Binder design against a DUF2141 domain-containing protein

The target was a DUF2141 domain-containing protein from Bacteroidota.

Target sequence: MINKLLITTVIFFAGLMTGFSQHTDLTIVIHGTQNNKGVIRIGVFSNADNFKVKTNPVDSAVVEINDKGSAIYTFHKLPPGTYAIAVYHDENNDGTLNKRQMGIPVEGIGFSNLTKSSRRPPDFEKVVFNLKEEPLTLEIPLFYNKKSH

Starting minibinder sequence: MKIIEEIIKAVKEKKIGEKDREEIYEKFYKVIEKLAEKGIDPFSAEMALEFFDYDLYYAKEAENDEEKEEIKETLLEILEILKKLYKEVFENE

Predicted starting complex, target first:
Amino acid sequence: MINKLLITTVIFFAGLMTGFSQHTDLTIVIHGTQNNKGVIRIGVFSNADNFKVKTNPVDSAVVEINDKGSAIYTFHKLPPGTYAIAVYHDENNDGTLNKRQMGIPVEGIGFSNLTKSSRRPPDFEKVVFNLKEEPLTLEIPLFYNKKSH
Amino acid sequence: MKIIEEIIKAVKEKKIGEKDREEIYEKFYKVIEKLAEKGIDPFSAEMALEFFDYDLYYAKEAENDEEKEEIKETLLEILEILKKLYKEVFENE
């Protein structure tokens, strides 16, 4: 029998457990990519300090960009609560921690509840949303800086 | 801990030119690298580097002293939180 977990790789085991869980599904739809190189990195944060530094997310994902220039991911293990999402387009996905090359920050960034471009990361309070018992889908556009050469 | 305090001092005292940005980033990277080695969420390490440098870049590019000081305040807030995290991971205080 064909394994139905190919589309939901992170949740292949959690798919069976969704019917037993007290957790709520959160689906993130990222769009507005300038190219399909690399991956989209998603962080889910439940407090302002962790969001400000971008450390210790309560959950995270690395997502491939599809043919339509979008990335879609569903988090299955989040309890109801208040969260903020930060995403970035890692065009040079190498799978390891590397120093950034200096220059203009050119990788696209996005945040929950932020539909206008922002030069700098916003505060947690500006971008929070509430996840309740019902599944939620959020759309997050990416915004890119212009290169300066 | 000493590295984080060096970064804090640099942010407070310097105008944040390109060379300042490079030096501050190098030290910030070393702190994040040490945290990642201790198993602090390795996926978030790249986010921390990316987003800190967004603020650092715009501190360098600030059009006037007011904007620069606002961005420096943000950088200092990040660094104070990072200092607490560093203590939790590497110290028992």

All structures and binding outcomes here were computed, and none was measured.

1. Ser44Trp was predicted to be damaging, so the starting design remained the current lead. Ser44, in the binder's third helix, had only grazed target residues Lys54 to Pro57, whereas tryptophan pressed against the target's Pro57 and Ser60. This spot probably had little room for a large ring.

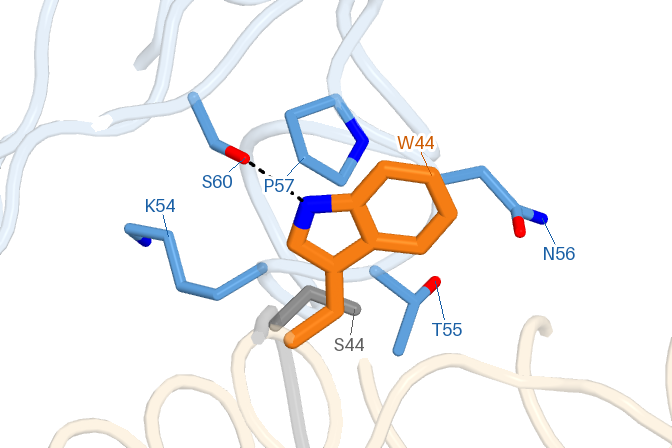
Ser44Trp near target Pro57 and Ser60, with the old side chain gray, the new one orange and target residues blue. Dashes in these pictures mark polar contacts in a single prediction; the text counts only contacts that most of the models share.

2. Tyr25Thr, Glu46Gln and Leu85Gln together were predicted to be advantageous and were carried forward. Gln46 traded a salt bridge to target Arg41 and a hydrogen bond to target Tyr88 for a hydrogen bond to the target's Asn98 backbone. It also removed a negative charge beside target Asp90, possibly easing repulsion. In helix 4, Gln85 hydrogen-bonded to target Asn50, while Thr25 in helix 2 touched only target Arg100, losing most of the tyrosine's contacts. No single change could be credited.

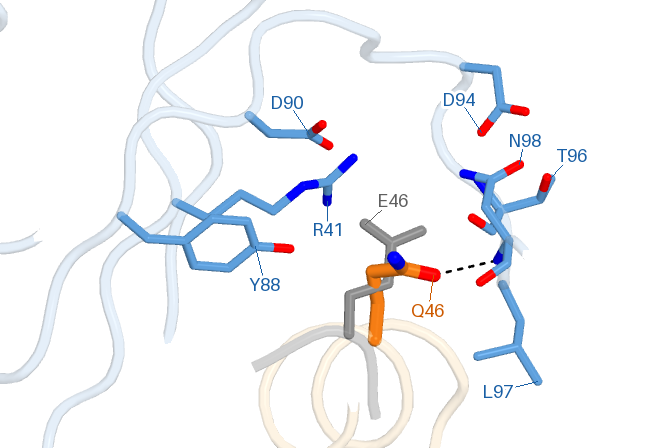
Glu46Gln among target Arg41, Tyr88, Asp90, Leu97 and Asn98.

3. Combining Ile40His, Leu49Tyr and Ile81Trp was predicted to be damaging, and all were dropped. Trp81, in helix 4, kept target Val53 and reached Thr55 but lost Asp49 and Lys52. Tyr49 added contact with target Lys99 and a hydrogen bond to the Arg100 backbone, while the binder's loop residue His40 stayed peripheral. Disturbed helix 4 packing may have outweighed those gains.

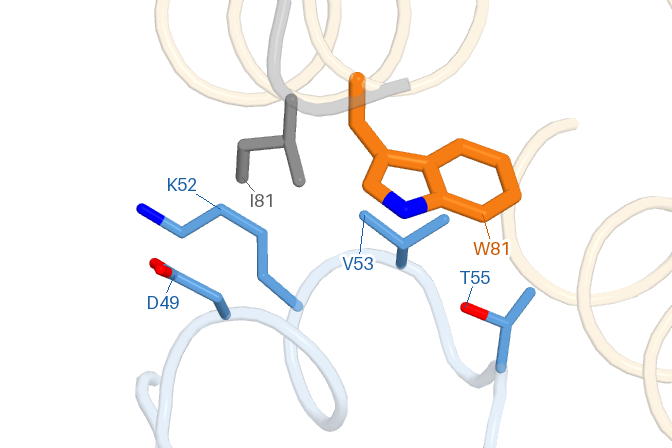
Ile81Trp beside target Asp49, Lys52, Val53 and Thr55.

4. Glu18Gln, Asp53Tyr and Ile78Met were predicted to be tolerated, without a gain that would displace the current lead. Met78 lay against target Lys52 and Val53 as isoleucine had, a conservative hydrophobic swap. Tyr53 replaced a salt bridge to target Arg100 with packing, and position 18 lost only a glancing contact.

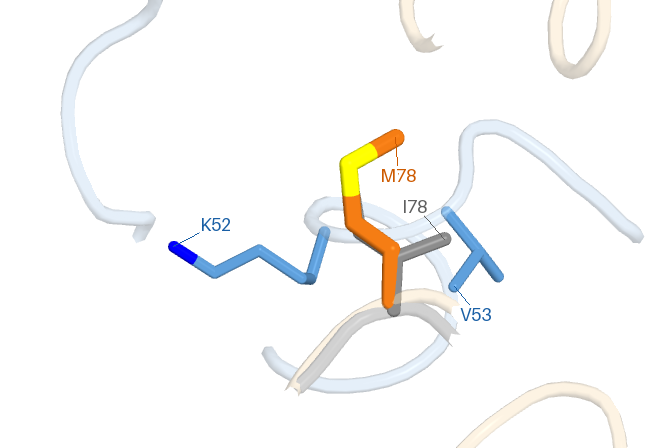
Ile78Met with target Lys52 and Val53.

5. The pair Glu22Asn and Tyr86Phe was predicted to be neutral and was not kept. Asn22, in helix 2, preserved contact with target Met102, suggesting that this contact needed no charge. Neither ring at binder loop position 86 consistently engaged the target.

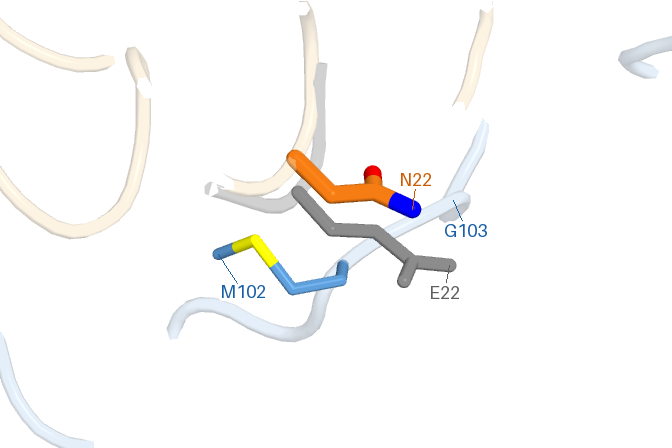
Glu22Asn near target Met102 and Gly103.

6. A variant carrying Glu50Asp, Glu77Asp and Ile81His was predicted to be damaging and was discarded. The shorter Asp50, in helix 3, hydrogen-bonded to target Tyr88 but lost the salt bridge to target Arg100. Asp77 still paired with target Lys52, but His81 no longer touched that lysine, and binder Ile78 lost target Val53. Any of these losses could have contributed.

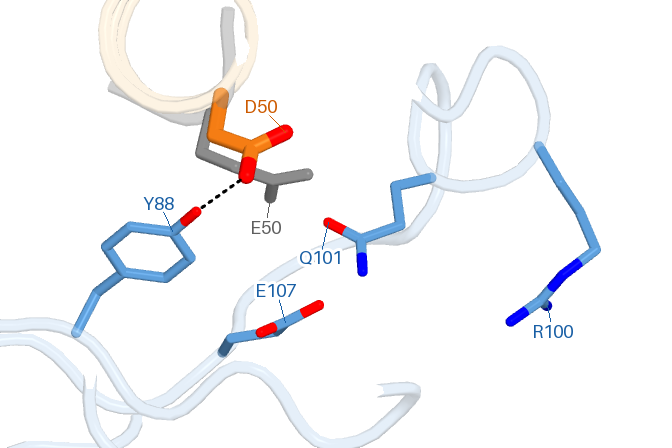
Glu50Asp with target Tyr88, Arg100 and Glu107.

7. Glu26Arg was predicted to be tolerated, leaving the current lead unchanged. Reversing this helix 2 charge removed a salt bridge to target Lys99, and arginine found no lasting partner. The bridge apparently added little, as is common when water competes for charged groups.

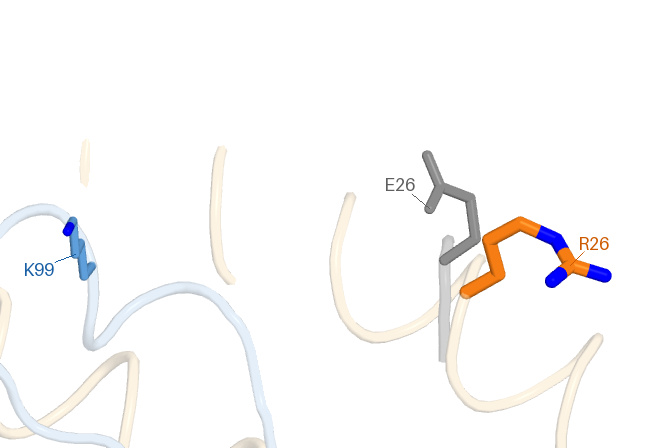
Glu26Arg and target Lys99.

8. Asp55Leu made essentially no predicted difference and was not adopted. Both side chains rested against target Pro121 from helix 3, so extra hydrophobicity seemed to offer nothing there.

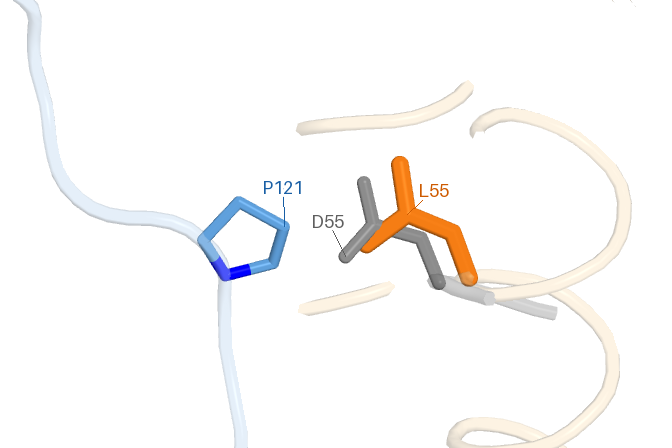
Asp55Leu beside target Pro121.

9. Together, Phe43Ile, Phe51Ser and Ile81Asn were predicted to be severely damaging and were rejected. Phe43 had covered target Arg41, Ile42 and Ser60 to Val62, of which isoleucine retained only Val62. Ser51 kept target Lys54 but abandoned the hydrophobic patch of Tyr88, Ile109 and Phe111, while Asn81 touched only target Val53. Lost nonpolar burial was the likely cause, though each change's share was unknown.

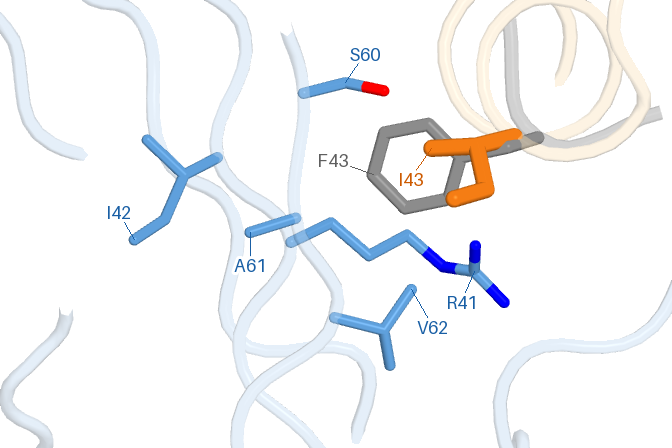
Phe43Ile with target Arg41, Ile42, Ser60, Ala61 and Val62.

10. Gln46Phe was predicted to be tolerated, and glutamine stayed. The ring met target Tyr88 and Asp90 in place of Leu97 and the Asn98 backbone. Neighboring binder Met47 gained target Ala86 but lost Phe45 and Lys54, so gains and losses may have canceled.

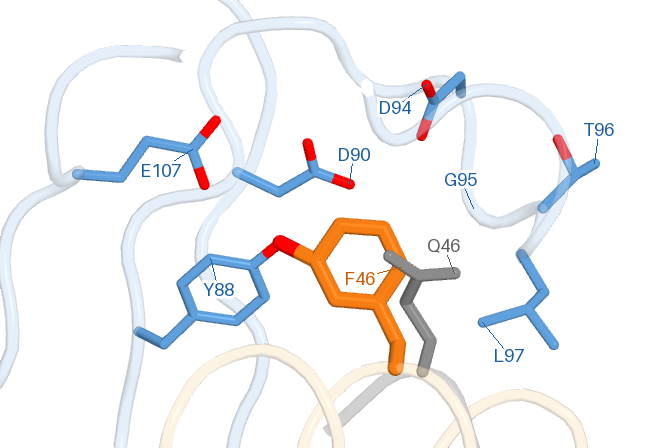
Gln46Phe among target Tyr88, Asp90 and Leu97.

11. On its own, Ile32Met was predicted to be advantageous, and this variant became the current lead. Both helix 2 side chains touched target Leu97. Elsewhere, binder Ala45, Phe51 and Tyr57 gained contact with target Leu97, Ala86 and Asn145, respectively. Flexible methionine may have let helix 3 settle better, although its own contact did not explain the gain.

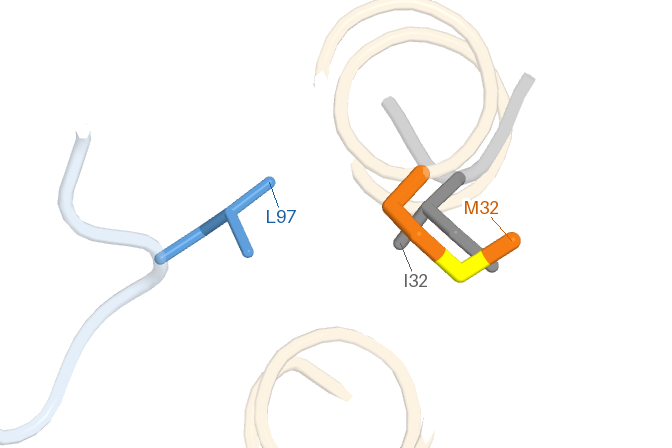
Ile32Met next to target Leu97.

12. Met47Trp, Phe51Tyr and Tyr58Asp, all in helix 3, were predicted to be highly damaging and were dropped. Trp47 gained target Val87 but lost Gly43 and Phe45, while Tyr51 gained target Pro121 but lost Lys54, Ala86 and Tyr88. Asp58 gave up packing against target Arg119 and Asn145, including a hydrogen bond to the latter. Extra bulk and a hydroxyl may have suited the hydrophobic patch poorly, but the effects were inseparable.

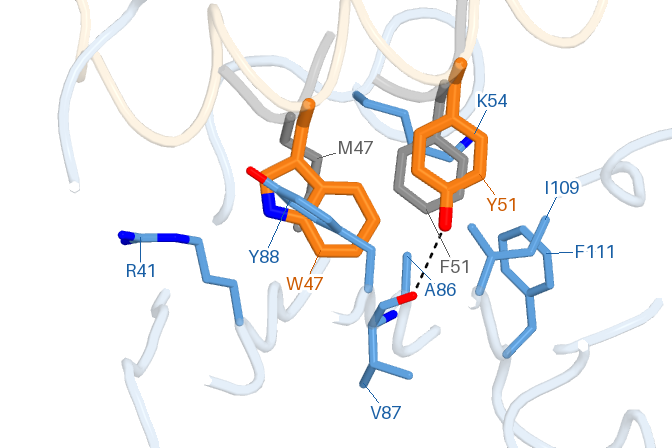
Met47Trp and Phe51Tyr with target Lys54, Ala86, Tyr88, Ile109 and Phe111.

13. Pro42Gly with Tyr54Glu was predicted to be advantageous, and both joined the current lead. Glu54 lost target Val106 but kept Ile109, and formed a hydrogen bond to target Asn145 and a salt bridge to target Lys146. Gly42, earlier in helix 3, merely brushed target Leu97. The new polar pairing was a plausible explanation, but so was greater backbone freedom from glycine.

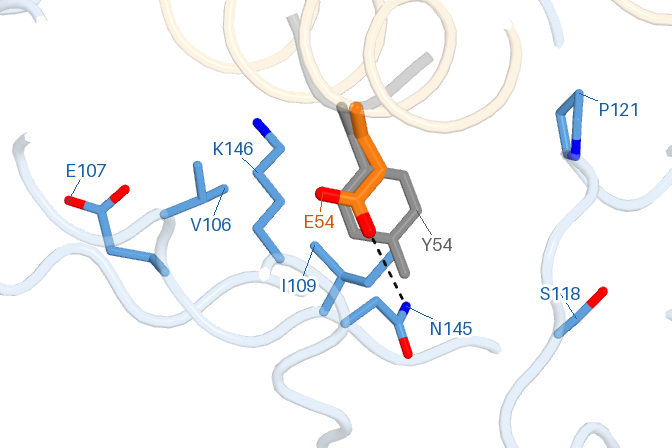
Tyr54Glu among target Val106, Ile109, Asn145 and Lys146.

14. The combination of Ala48Ser, Glu50Met and Ile78Thr was predicted to be damaging and was not retained. Ser48 hydrogen-bonded to the target's Val53 backbone, and Met50 reached target Val106 while removing a negative charge near target Glu107. Against these apparent gains, Thr78 lost target Lys52, and binder Phe43 lost target Ile42 and Pro57. Poorer packing may have decided the balance.

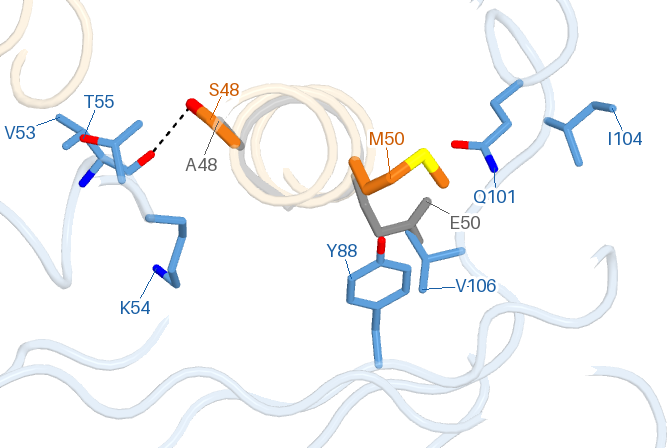
Glu50Met and Ala48Ser with target Val53, Tyr88 and Val106.

15. Ala48Asp plus Glu67His was predicted to be severely damaging, so the current lead stood. Ala48 had sat lightly beside target Val53 to Thr55, whereas aspartate pressed against target Lys54. His67, in helix 4, lost the salt bridge to target Arg119, and the binder shifted on the target. Crowding at position 48, the missing bridge or both may have been responsible.

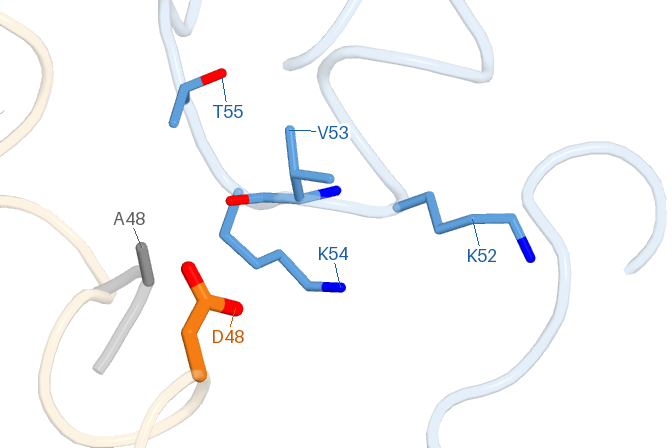
Ala48Asp beside target Lys52, Val53, Lys54 and Thr55.

16. Met47Phe alone was predicted to be highly damaging, and methionine stayed. The ring kept target Gly43, Phe45, Lys54 and Tyr88 and added Arg41, Ile42 and Ala86. However, binder Ser44 and Tyr86 both lost hydrogen bonds to target Asn56. Since tryptophan had also appeared in a damaging variant, this pocket probably accommodated a flexible chain better than a rigid ring, despite the ring's wider contacts.

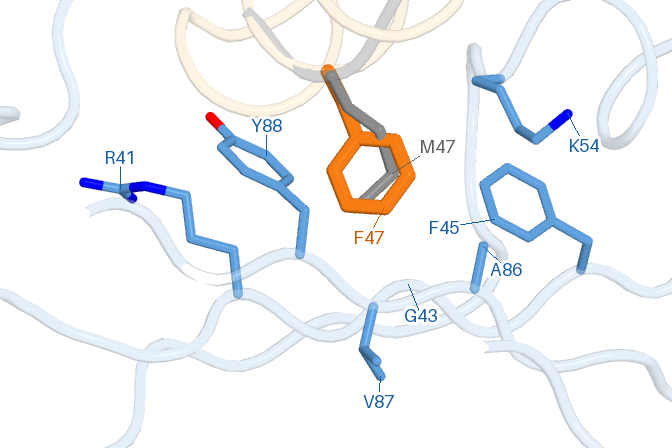
Met47Phe among target Gly43, Phe45, Lys54, Ala86 and Tyr88.

17. Arg21Gln and Ser44Leu were predicted to be strongly damaging as a pair and were discarded. Gln21, in helix 2, removed a positive charge near target Lys146 and made no lasting contact. Leu44 touched target Thr55 and Pro57 but lost serine's hydrogen bond to the Asn56 backbone, while binder Phe43 lost target Ile42, Pro57 and Ser60. As with tryptophan, bulk at position 44 was the likely problem, though it was not isolated here.

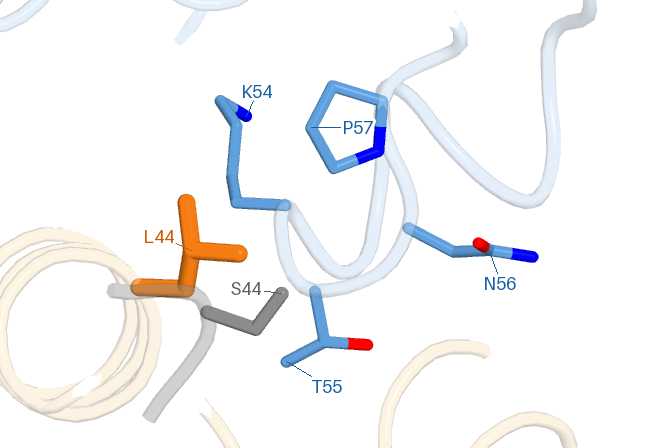
Ser44Leu near target Thr55, Asn56 and Pro57.

The best design overall was variant 13, carrying Tyr25Thr, Ile32Met, Pro42Gly, Glu46Gln, Tyr54Glu and Leu85Gln. Together, these changes were predicted to be strongly advantageous over the start.

Final sequence: MKIIEEIIKAVKEKKIGEKDREEITEKFYKVMEKLAEKGIDGFSAQMALEFFDEDLYYAKEAENDEEKEEIKETLLEILEILKKQYKEVFENE

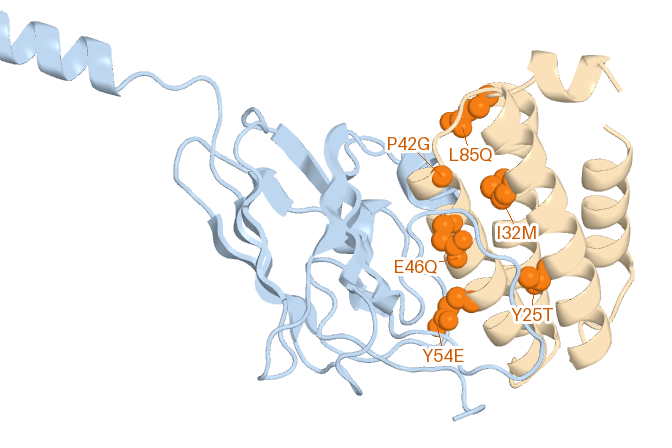
The final complex, with the target pale blue, the binder pale orange and side chains that differ from the start as orange spheres.

The predictions favored a hydrophobic center on binder helix 3: Phe43 against target Arg41, Ile42, Pro57 and Ser60, flexible Met47 against target Gly43, Phe45 and Tyr88, and Phe51 against target Tyr88, Ile109 and Phe111. Small Ser44 and Ala48 suited the close approach to target residues 53 to 57, while binder Ile78 and Ile81 provided aliphatic packing against target Lys52 and Val53. Methionine was preferred to isoleucine at binder position 32.

Around that center, the favored design placed neutral Gln46 near target Leu97, Glu54 against target Lys146, Tyr58 along target Arg119 to Pro121, and Gln85 by target Asn50, although the support for these came from combined changes. The predictions argued against rings at binder position 47 and bulk at 44. Less conclusively, they disfavored enlarging Ala48, replacing either central phenylalanine, or substituting Glu50 or Ile81.